A minibinder for a GTP pyrophosphokinase from Bacteroidota

The site on this GTP pyrophosphokinase from Bacteroidota poses a problem of mixed chemistry. Its largely helical surface sets aliphatic, aromatic and methionine side chains among charged and polar ones, so a binder must cover the greasy parts without stranding polar groups away from water.

The target sequence: MTEKEPVKMDYKRLFNEAREFAVKAHGDQKYGVSPYEIHLGNVISVLMRFNVELGNPYHLNLLIAAWLHDVLEDTAVTKAELEEKFGAVVTAIVYTLSDDQGASRAERKVNFYKKIAKNEDAIIVKLADRISNVEFSIIHGNERKFEIYKVEQLKLEEVLIPVLKSPLGLELLTYLRKLLK

The starting binder, 66 residues long: PSPEAMALHRKMRQVFVKILVQGFDEDDARELRGVIEKLKKDEDEDVRALARIIERLLNELEAFNQ

A model of the two together, with the target as the first chain:
Amino acid sequence: MTEKEPVKMDYKRLFNEAREFAVKAHGDQKYGVSPYEIHLGNVISVLMRFNVELGNPYHLNLLIAAWLHDVLEDTAVTKAELEEKFGAVVTAIVYTLSDDQGASRAERKVNFYKKIAKNEDAIIVKLADRISNVEFSIIHGNERKFEIYKVEQLKLEEVLIPVLKSPLGLELLTYLRKLLK
Amino acid sequence: PSPEAMALHRKMRQVFVKILVQGFDEDDARELRGVIEKLKKDEDEDVRALARIIERLLNELEAFNQ
């Protein structure tokens, strides 16, 4: 009886659909001088370097969420649309990563870190995103952005270290610290 | 690491991300493997280690697309 068996996921199709969906949604958006999808690819690349595996079903939602992590913040994509296409787990991660609340950049960052602290997968995606941002600033010699990330790191660690439990998250954080030295 | 080795390292990362974003292309993968093989013989251990990491990622991406 097909209704009692889990629907088999086509991991290759879902991974590629997430990539294509994000690229289309971001359109002509830029990341510095690069197309935005290059930034998304860099985030995926960071995760892969830390052994998030493309064919591993336990990693699929993480990779999908990484492709999609800014679509709610930066595009016309709605939460309902995202949930219909990619399911509740992915949507919860992406939703957690969207929207900063607060009157100042510093306040919005603290509130954002507190929000993502409640979702381990959101923490992992955020750390990979920050690593990609820091690496990009180093490669392109953007000392001003690098110093901003270095200052922001202090509050990021204050909020996340007490709650960070996964070996993957700890490895990412350790690497991020090394980059910012 | 030498400036030439660092430029190849940046190129290697950029080509890998291109393959990842634009979809798997066998010609791009072959070109990247050429660069990887050169960097695996570099005198600098950090350069060799990164080349092995990118090789692993490319192998995984190839397997994923078969």
């Amino acid at each position: 009886m097909t209704e009692k068996e889990p629907v088999k996921m086509d991991y290759k199709r879902l991974f590629n659909e997430a990539r294509e969906f994000a690229v289309k949604a971001h359109g002509d958006q830029k990341y510095g001088v690069s197309p935005y999808e290059i930034h998304l690819g860099n985030v995926i690349s960071v995760l892969m370097r830390f052994n998030v595996e493309l064919g591993n079903p336990y990693h699929l939602n993480l990779l999908i969420a990484a492709w999609l992590h800014d679509v709610l913040e930066d595009t016309a994509v709605t939460k309902a649309e995202l949930e219909e296409k990619f399911g509740a787990v992915v949507t919860a991660i992406v939703y957690t990563l969207s929207d900063d609340q607060g009157a100042s950049r510093a306040e919005r960052k603290v509130n954002f870190y507190k929000k993502i602290a409640k979702n381990e997968d959101a923490i992992i995606v955020k750390l990979a995103d920050r690593i990609s941002n820091v690496e990009f600033s180093i490669i392109h010699g953007n000392e001003r952005k690098f110093e901003i990330y270095k200052v922001e790191q202090l509050k990021l660690e204050e909020v996340l270290i007490p709650v960070l439990k996964s070996p993957l998250g700890l490895e990412l954080l350790t690497y991020l610290r090394k980059l910012l030295k | 690491p030498s400036p030439e080795a660092m430029a190849l390292h940046r190129k290697m990362r950029q080509v890998f991300v291109k393959i990842l974003v634009q979809g798997f292309d066998e010609d791009d993968a072959r070109e990247l493997r050429g660069v990887i093989e050169k960097l695996k013989k570099d005198e600098d251990e950090d350069v060799r280690a990164l080349a092995r990491i990118i090789e692993r990622l490319l192998n995984e991406l190839e397997a994923f697309n078969q």

All structures and outcomes here are computed, so the effects on binding, however reasonable, remain unmeasured predictions. Each trial mutates the binder and is compared with the parent sequence, the best design up to that point.

1. L57V/N65S alters Leu57, which rests on target Met48 and Arg49, and Asn65, whose backbone hydrogen-bonds to target Lys12. The ranking is essentially unchanged, and the parent sequence stays. Val57 keeps Met48 but releases Arg49, and Ser65 only grazes Lys12. Binder Phe16 and Phe64 lose some packing, perhaps offset as binder Leu50 meets Arg49 and binder Asp46 forms a salt bridge with target Lys178.

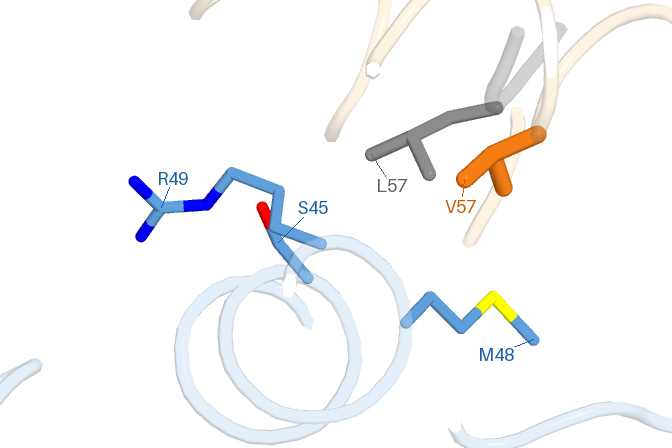
L57V, with the old side chain in gray, the new one in orange, and target Ser45, Met48 and Arg49 in blue. Only one of the repeated predictions is pictured each time, with dashes for its possible hydrogen bonds; some don't hold up in repeat predictions, and the text doesn't count them.

2. F16T/L20M changes two helix 1 residues that cover target Ser45 and Met48, with Leu20 also reaching target Ile44. Predicted affinity falls sharply, and the binder cannot be placed reliably. Losing the aromatic ring may uncover Met48, though the flexible methionine could also contribute.

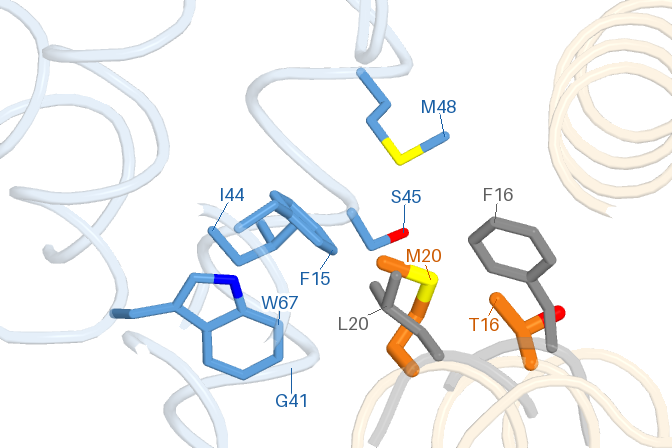
F16T/L20M laid onto the parent pose, near target Ile44, Ser45 and Met48.

3. I53W/R56H replaces Ile53, which lies against target Arg49, and Arg56, which hydrogen-bonds to target Asn51. The calculation strongly disfavors the pair and gives no dependable pose. The indole may be too bulky, or histidine too short to reach Asn51.

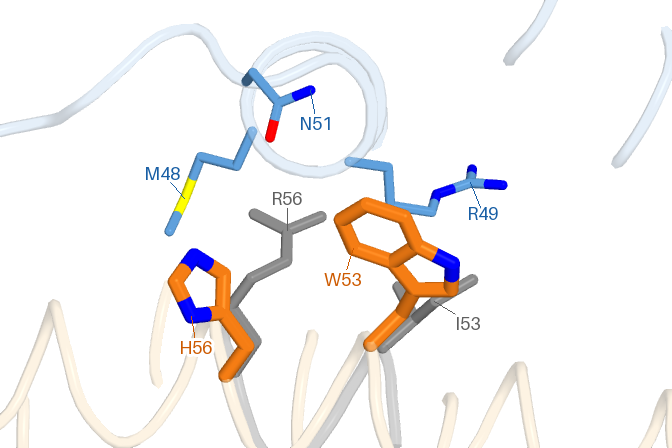
I53W/R56H laid onto the parent pose, beside target Met48, Arg49 and Asn51.

4. R13V/E60Y removes two charges. Arg13 forms a salt bridge with target Glu135 while sitting near target Arg49, and Glu60 touches target Leu54 and hydrogen-bonds to its backbone. The variant ranks far worse, with an uncertain placement. Valine cannot make the salt bridge and tyrosine is a poor mimic of a carboxylate, so either could be responsible.

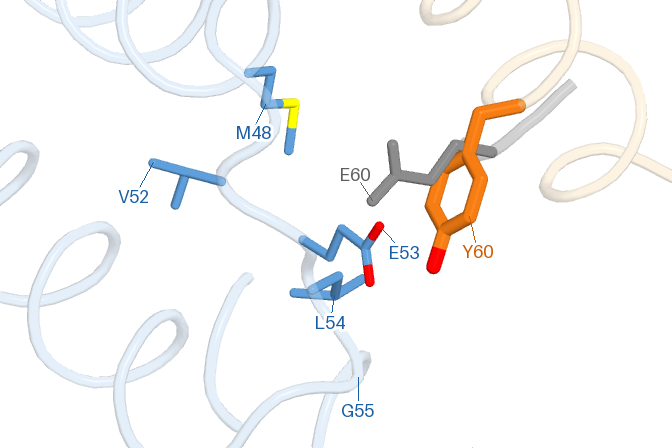
E60Y beside target Val52, Glu53, Leu54 and Gly55.

5. R13Y/F64W again replaces the partner of target Glu135, and enlarges Phe64, which nestles among target Tyr11, Lys12, Phe15 and Leu54. Predicted affinity drops steeply, and no clear binding mode emerges. Tryptophan may overfill that patch, but its effect cannot be separated from the tyrosine's.

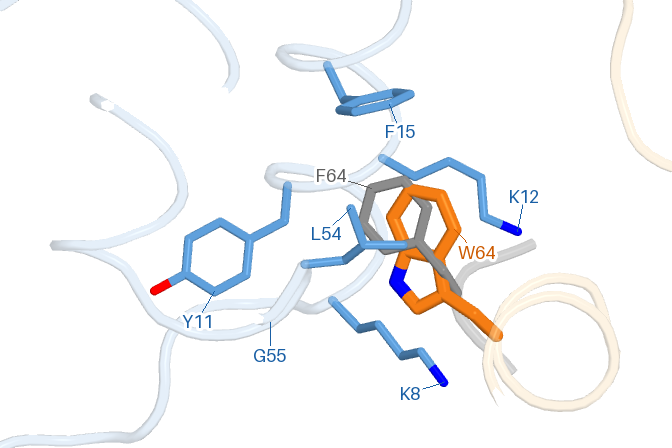
F64W among target Tyr11, Lys12, Phe15 and Leu54.

6. V21N acts on a valine that touches target Glu37 and hydrogen-bonds through its backbone to target Arg19. This single mutation ranks far worse and leaves the pose unresolved. Asparagine is similar in size but polar and poorly suited to helices, suggesting that nonpolar packing or local helix stability matters here.

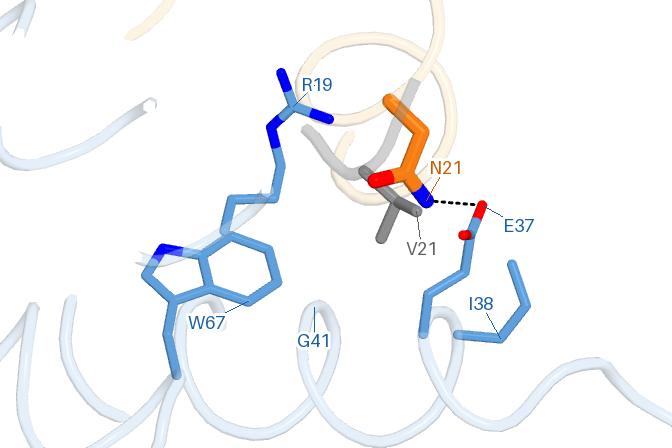
V21N near target Arg19, Glu37 and Trp67.

7. E60I/F64K changes Glu60, hydrogen-bonded to the backbone of target Leu54, and Phe64, on the neighboring aromatic patch. The variant is disfavored. The binder adopts a different pose, with Ile60 on target Ile139 and His140, and Lys64 hydrogen-bonding to the backbone of target Ile138 and Ile139. Presumably the new side chains no longer hold helix 3 at its original site.

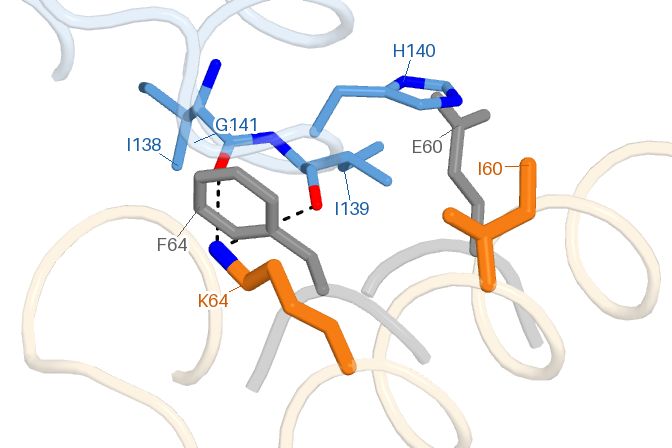
E60I/F64K with the parent binder laid onto the new pose, near target Ile138, Ile139 and His140.

8. R56K exchanges the arginine that hydrogen-bonds to target Asn51 for another cation. Predicted affinity holds about level, and the mutation is not carried forward. Lys56 scarcely reaches Asn51, so that hydrogen bond seems to add little, at least while the positive charge remains.

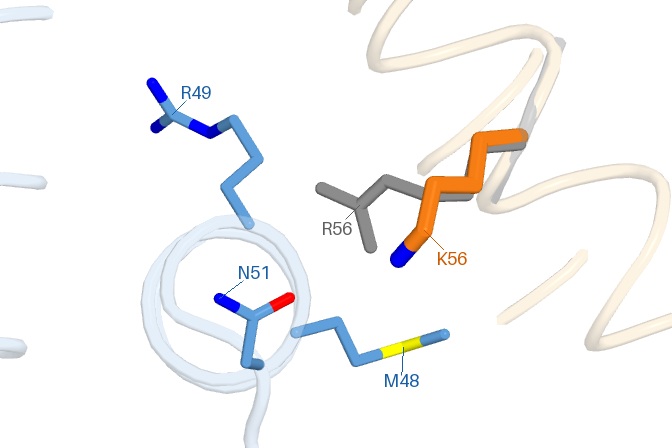
R56K beside target Met48, Arg49 and Asn51.

9. R13H changes only the arginine lying near both Glu135 and Arg49 of the target. It ranks about the same, so the parent sequence keeps Arg13. His13 gives up the salt bridge and hydrogen-bonds to target Asn42. That bond, along with relief from repulsion by Arg49, may balance the loss.

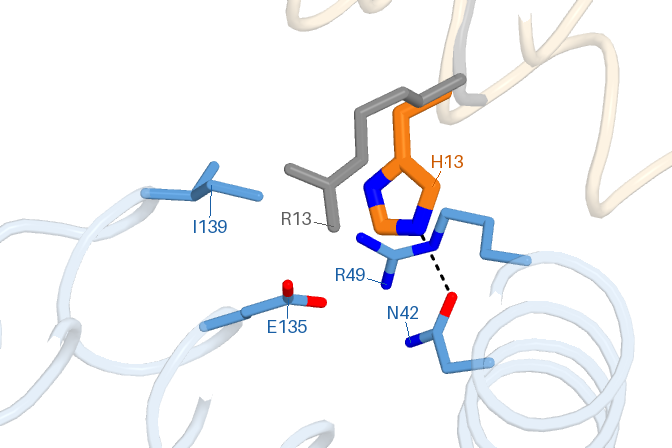
R13H with target Asn42, Arg49, Glu135 and Ile139.

10. V21Y/R56D puts a ring in place of the valine against target Glu37, and reverses the charge facing target Asn51. The result ranks far worse, with no trustworthy pose. Tyrosine could crowd its neighbors, while aspartate has neither the reach nor the charge of arginine or lysine.

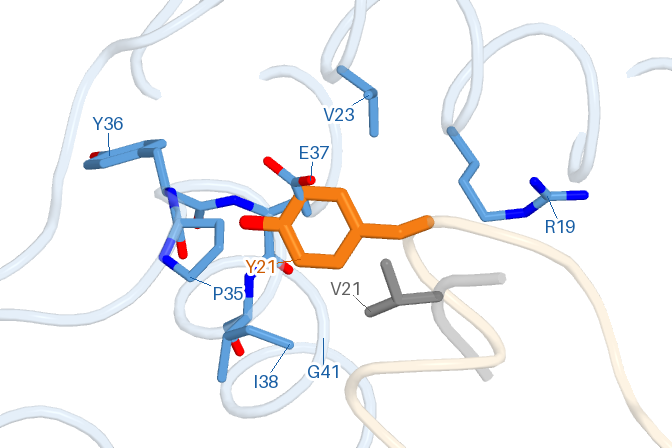
V21Y laid onto the parent pose, near target Arg19, Glu37 and Ile38.

11. Q66W replaces the binder's last residue, a glutamine that only brushes target Lys12. The calculation strongly disfavors it and cannot settle on a pose. So slight an original contact does not explain so large an effect.

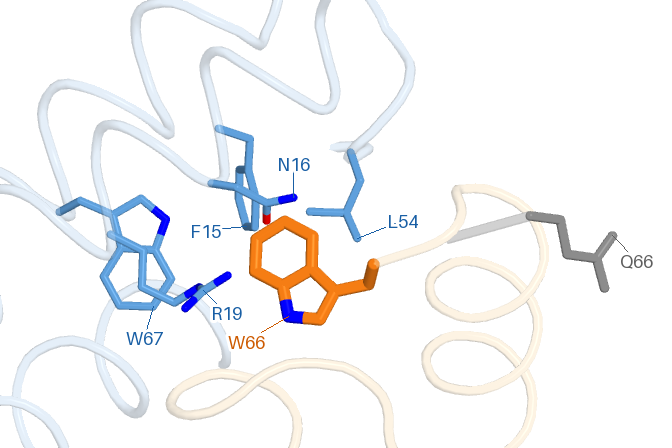
Q66W laid onto the parent pose, near target Phe15, Asn16 and Arg19.

12. V21M offers a longer nonpolar side chain in place of the valine beside target Arg19 and Glu37. Predicted affinity falls a long way. Met21 contacts target Arg19, Glu37, Gly41 and Trp67, but the backbone hydrogen bond disappears and binder Leu20 comes off target Ser45. The extra length probably disturbs the seating of helix 1. Taken with asparagine and tyrosine, this points to a position that needs something both compact and nonpolar.

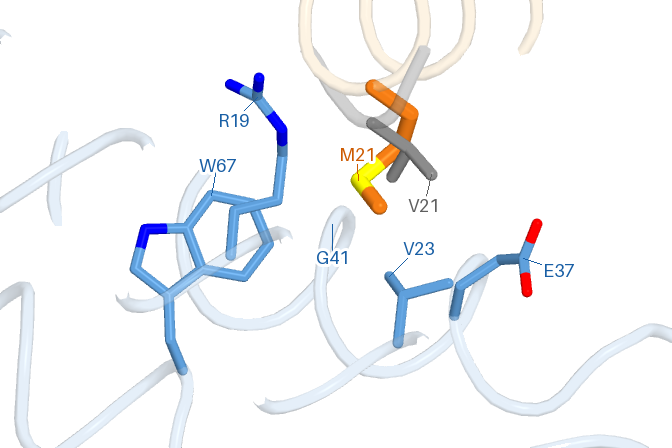
V21M among target Arg19, Glu37, Gly41 and Trp67.

13. R10L substitutes leucine for the arginine lying on target Ile139. Predicted affinity rises greatly, and this variant becomes the parent sequence. Leu10 touches the same residue, so the contacts alone do not explain the gain. Leucine plausibly matches isoleucine better, covering it without the cost of partly desolvating a charge.

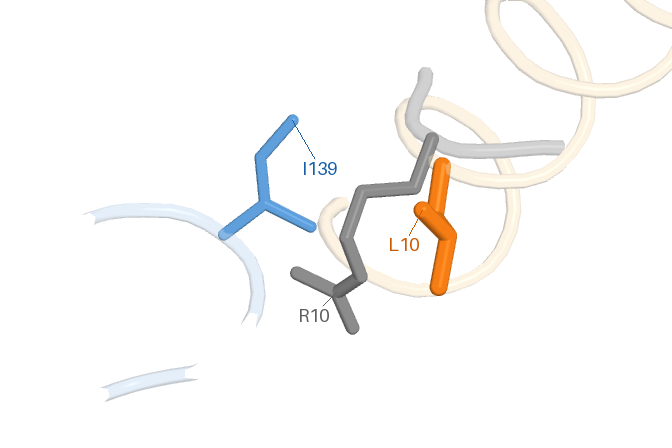
R10L against target Ile139.

14. L20N/I53Y, made on the new parent sequence, alters Leu20, over target Ile44, Ser45 and Met48, and Ile53, on target Arg49. It ranks far worse, and its docking is uncertain. Burying an amide on that largely nonpolar surface is probably costly, and an aromatic ring may fit poorly at binder position 53, but neither change is tested alone.

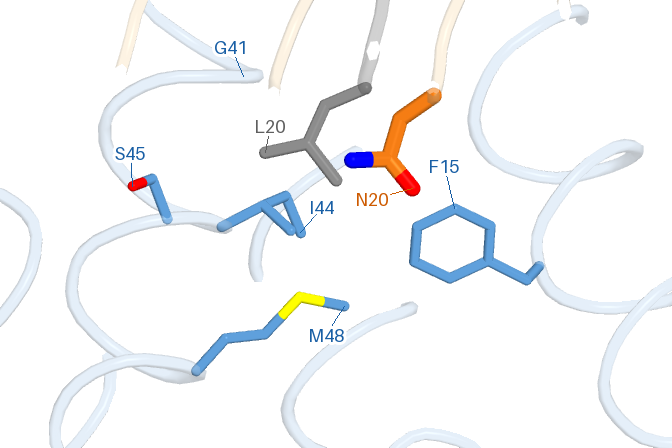
L20N facing target Ile44, Ser45 and Met48.

15. L50F/L61V enlarges Leu50, which just skims target Arg49, and trims Leu61, which sits on target Leu54. The calculation favors the pair, and both mutations enter the parent sequence. Phe50 now lies against Arg49, Val61 makes only glancing contact with target Met48 and Leu54, and binder Glu60 gains contact with target Glu53. An aromatic face suits arginine and may account for the gain, although the valine could also help helix 3 settle.

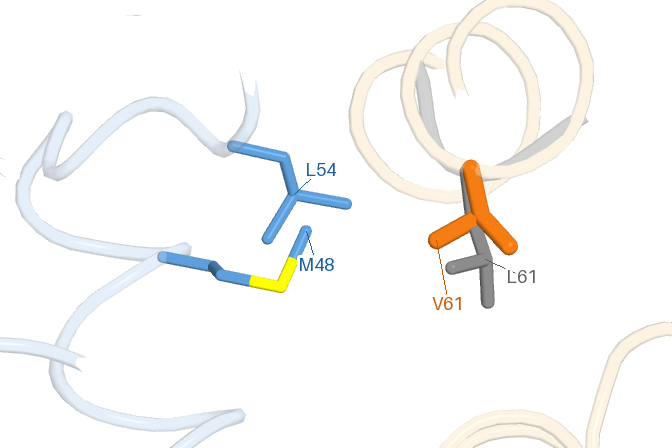
L61V near target Met48 and Leu54.

16. L57Q makes a polar residue of the leucine spanning target Met48 and Arg49. The variant ranks worse and is set aside. Gln57 retains Met48 and hydrogen-bonds to the backbone of target Ser45, but loses Arg49. Valine also gives up Arg49 in trial 1, with no net penalty in that different background, so desolvating the amide is the likelier cost.

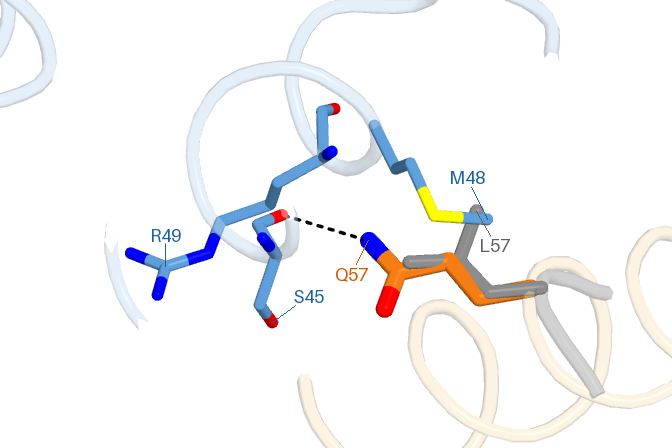
L57Q with target Ser45, Met48 and Arg49.

The best design overall comes from trial 15 and carries R10L/L50F/L61V. It ranks far better than the start, and its interface is predicted with confidence.

Its sequence: PSPEAMALHLKMRQVFVKILVQGFDEDDARELRGVIEKLKKDEDEDVRAFARIIERLLNEVEAFNQ

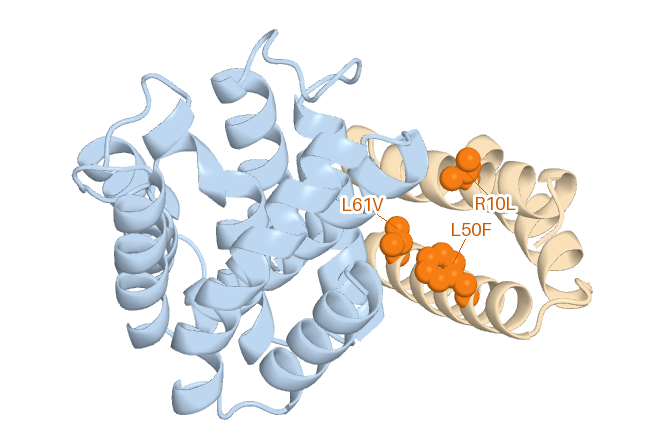
The final complex, with the target in pale blue, the binder in pale orange, and the side chains that differ from the start as orange spheres.

The predictions favor a mostly nonpolar face built from binder helices 1 and 3. On helix 1, leucine at position 10 against target Ile139 gives the clearest single gain. Binder Phe16 and Leu20 cover target Ser45 and Met48, Val17 lies over target Ile38, Gly41 and Asn42, and position 21 does best as a compact valine. On helix 3, Phe50, Ile53 and Leu57 gather around target Arg49, Glu60 hydrogen-bonds to the backbone of target Leu54, and Phe64 occupies the patch by target Tyr11 and Phe15. Support for most of these rests on modelled contacts and paired mutations.

The polar contacts at binder positions 13 and 56 allow some latitude, accepting histidine and lysine respectively. The calculation disfavors amides at positions 21 and 57, a longer side chain at 21, and tryptophan at the C terminus, as well as the paired changes that put an aromatic at 53 or replace Leu20, Glu60 or Phe64. Added contacts do not by themselves raise predicted affinity, and the size and polarity of each side chain appear to matter more.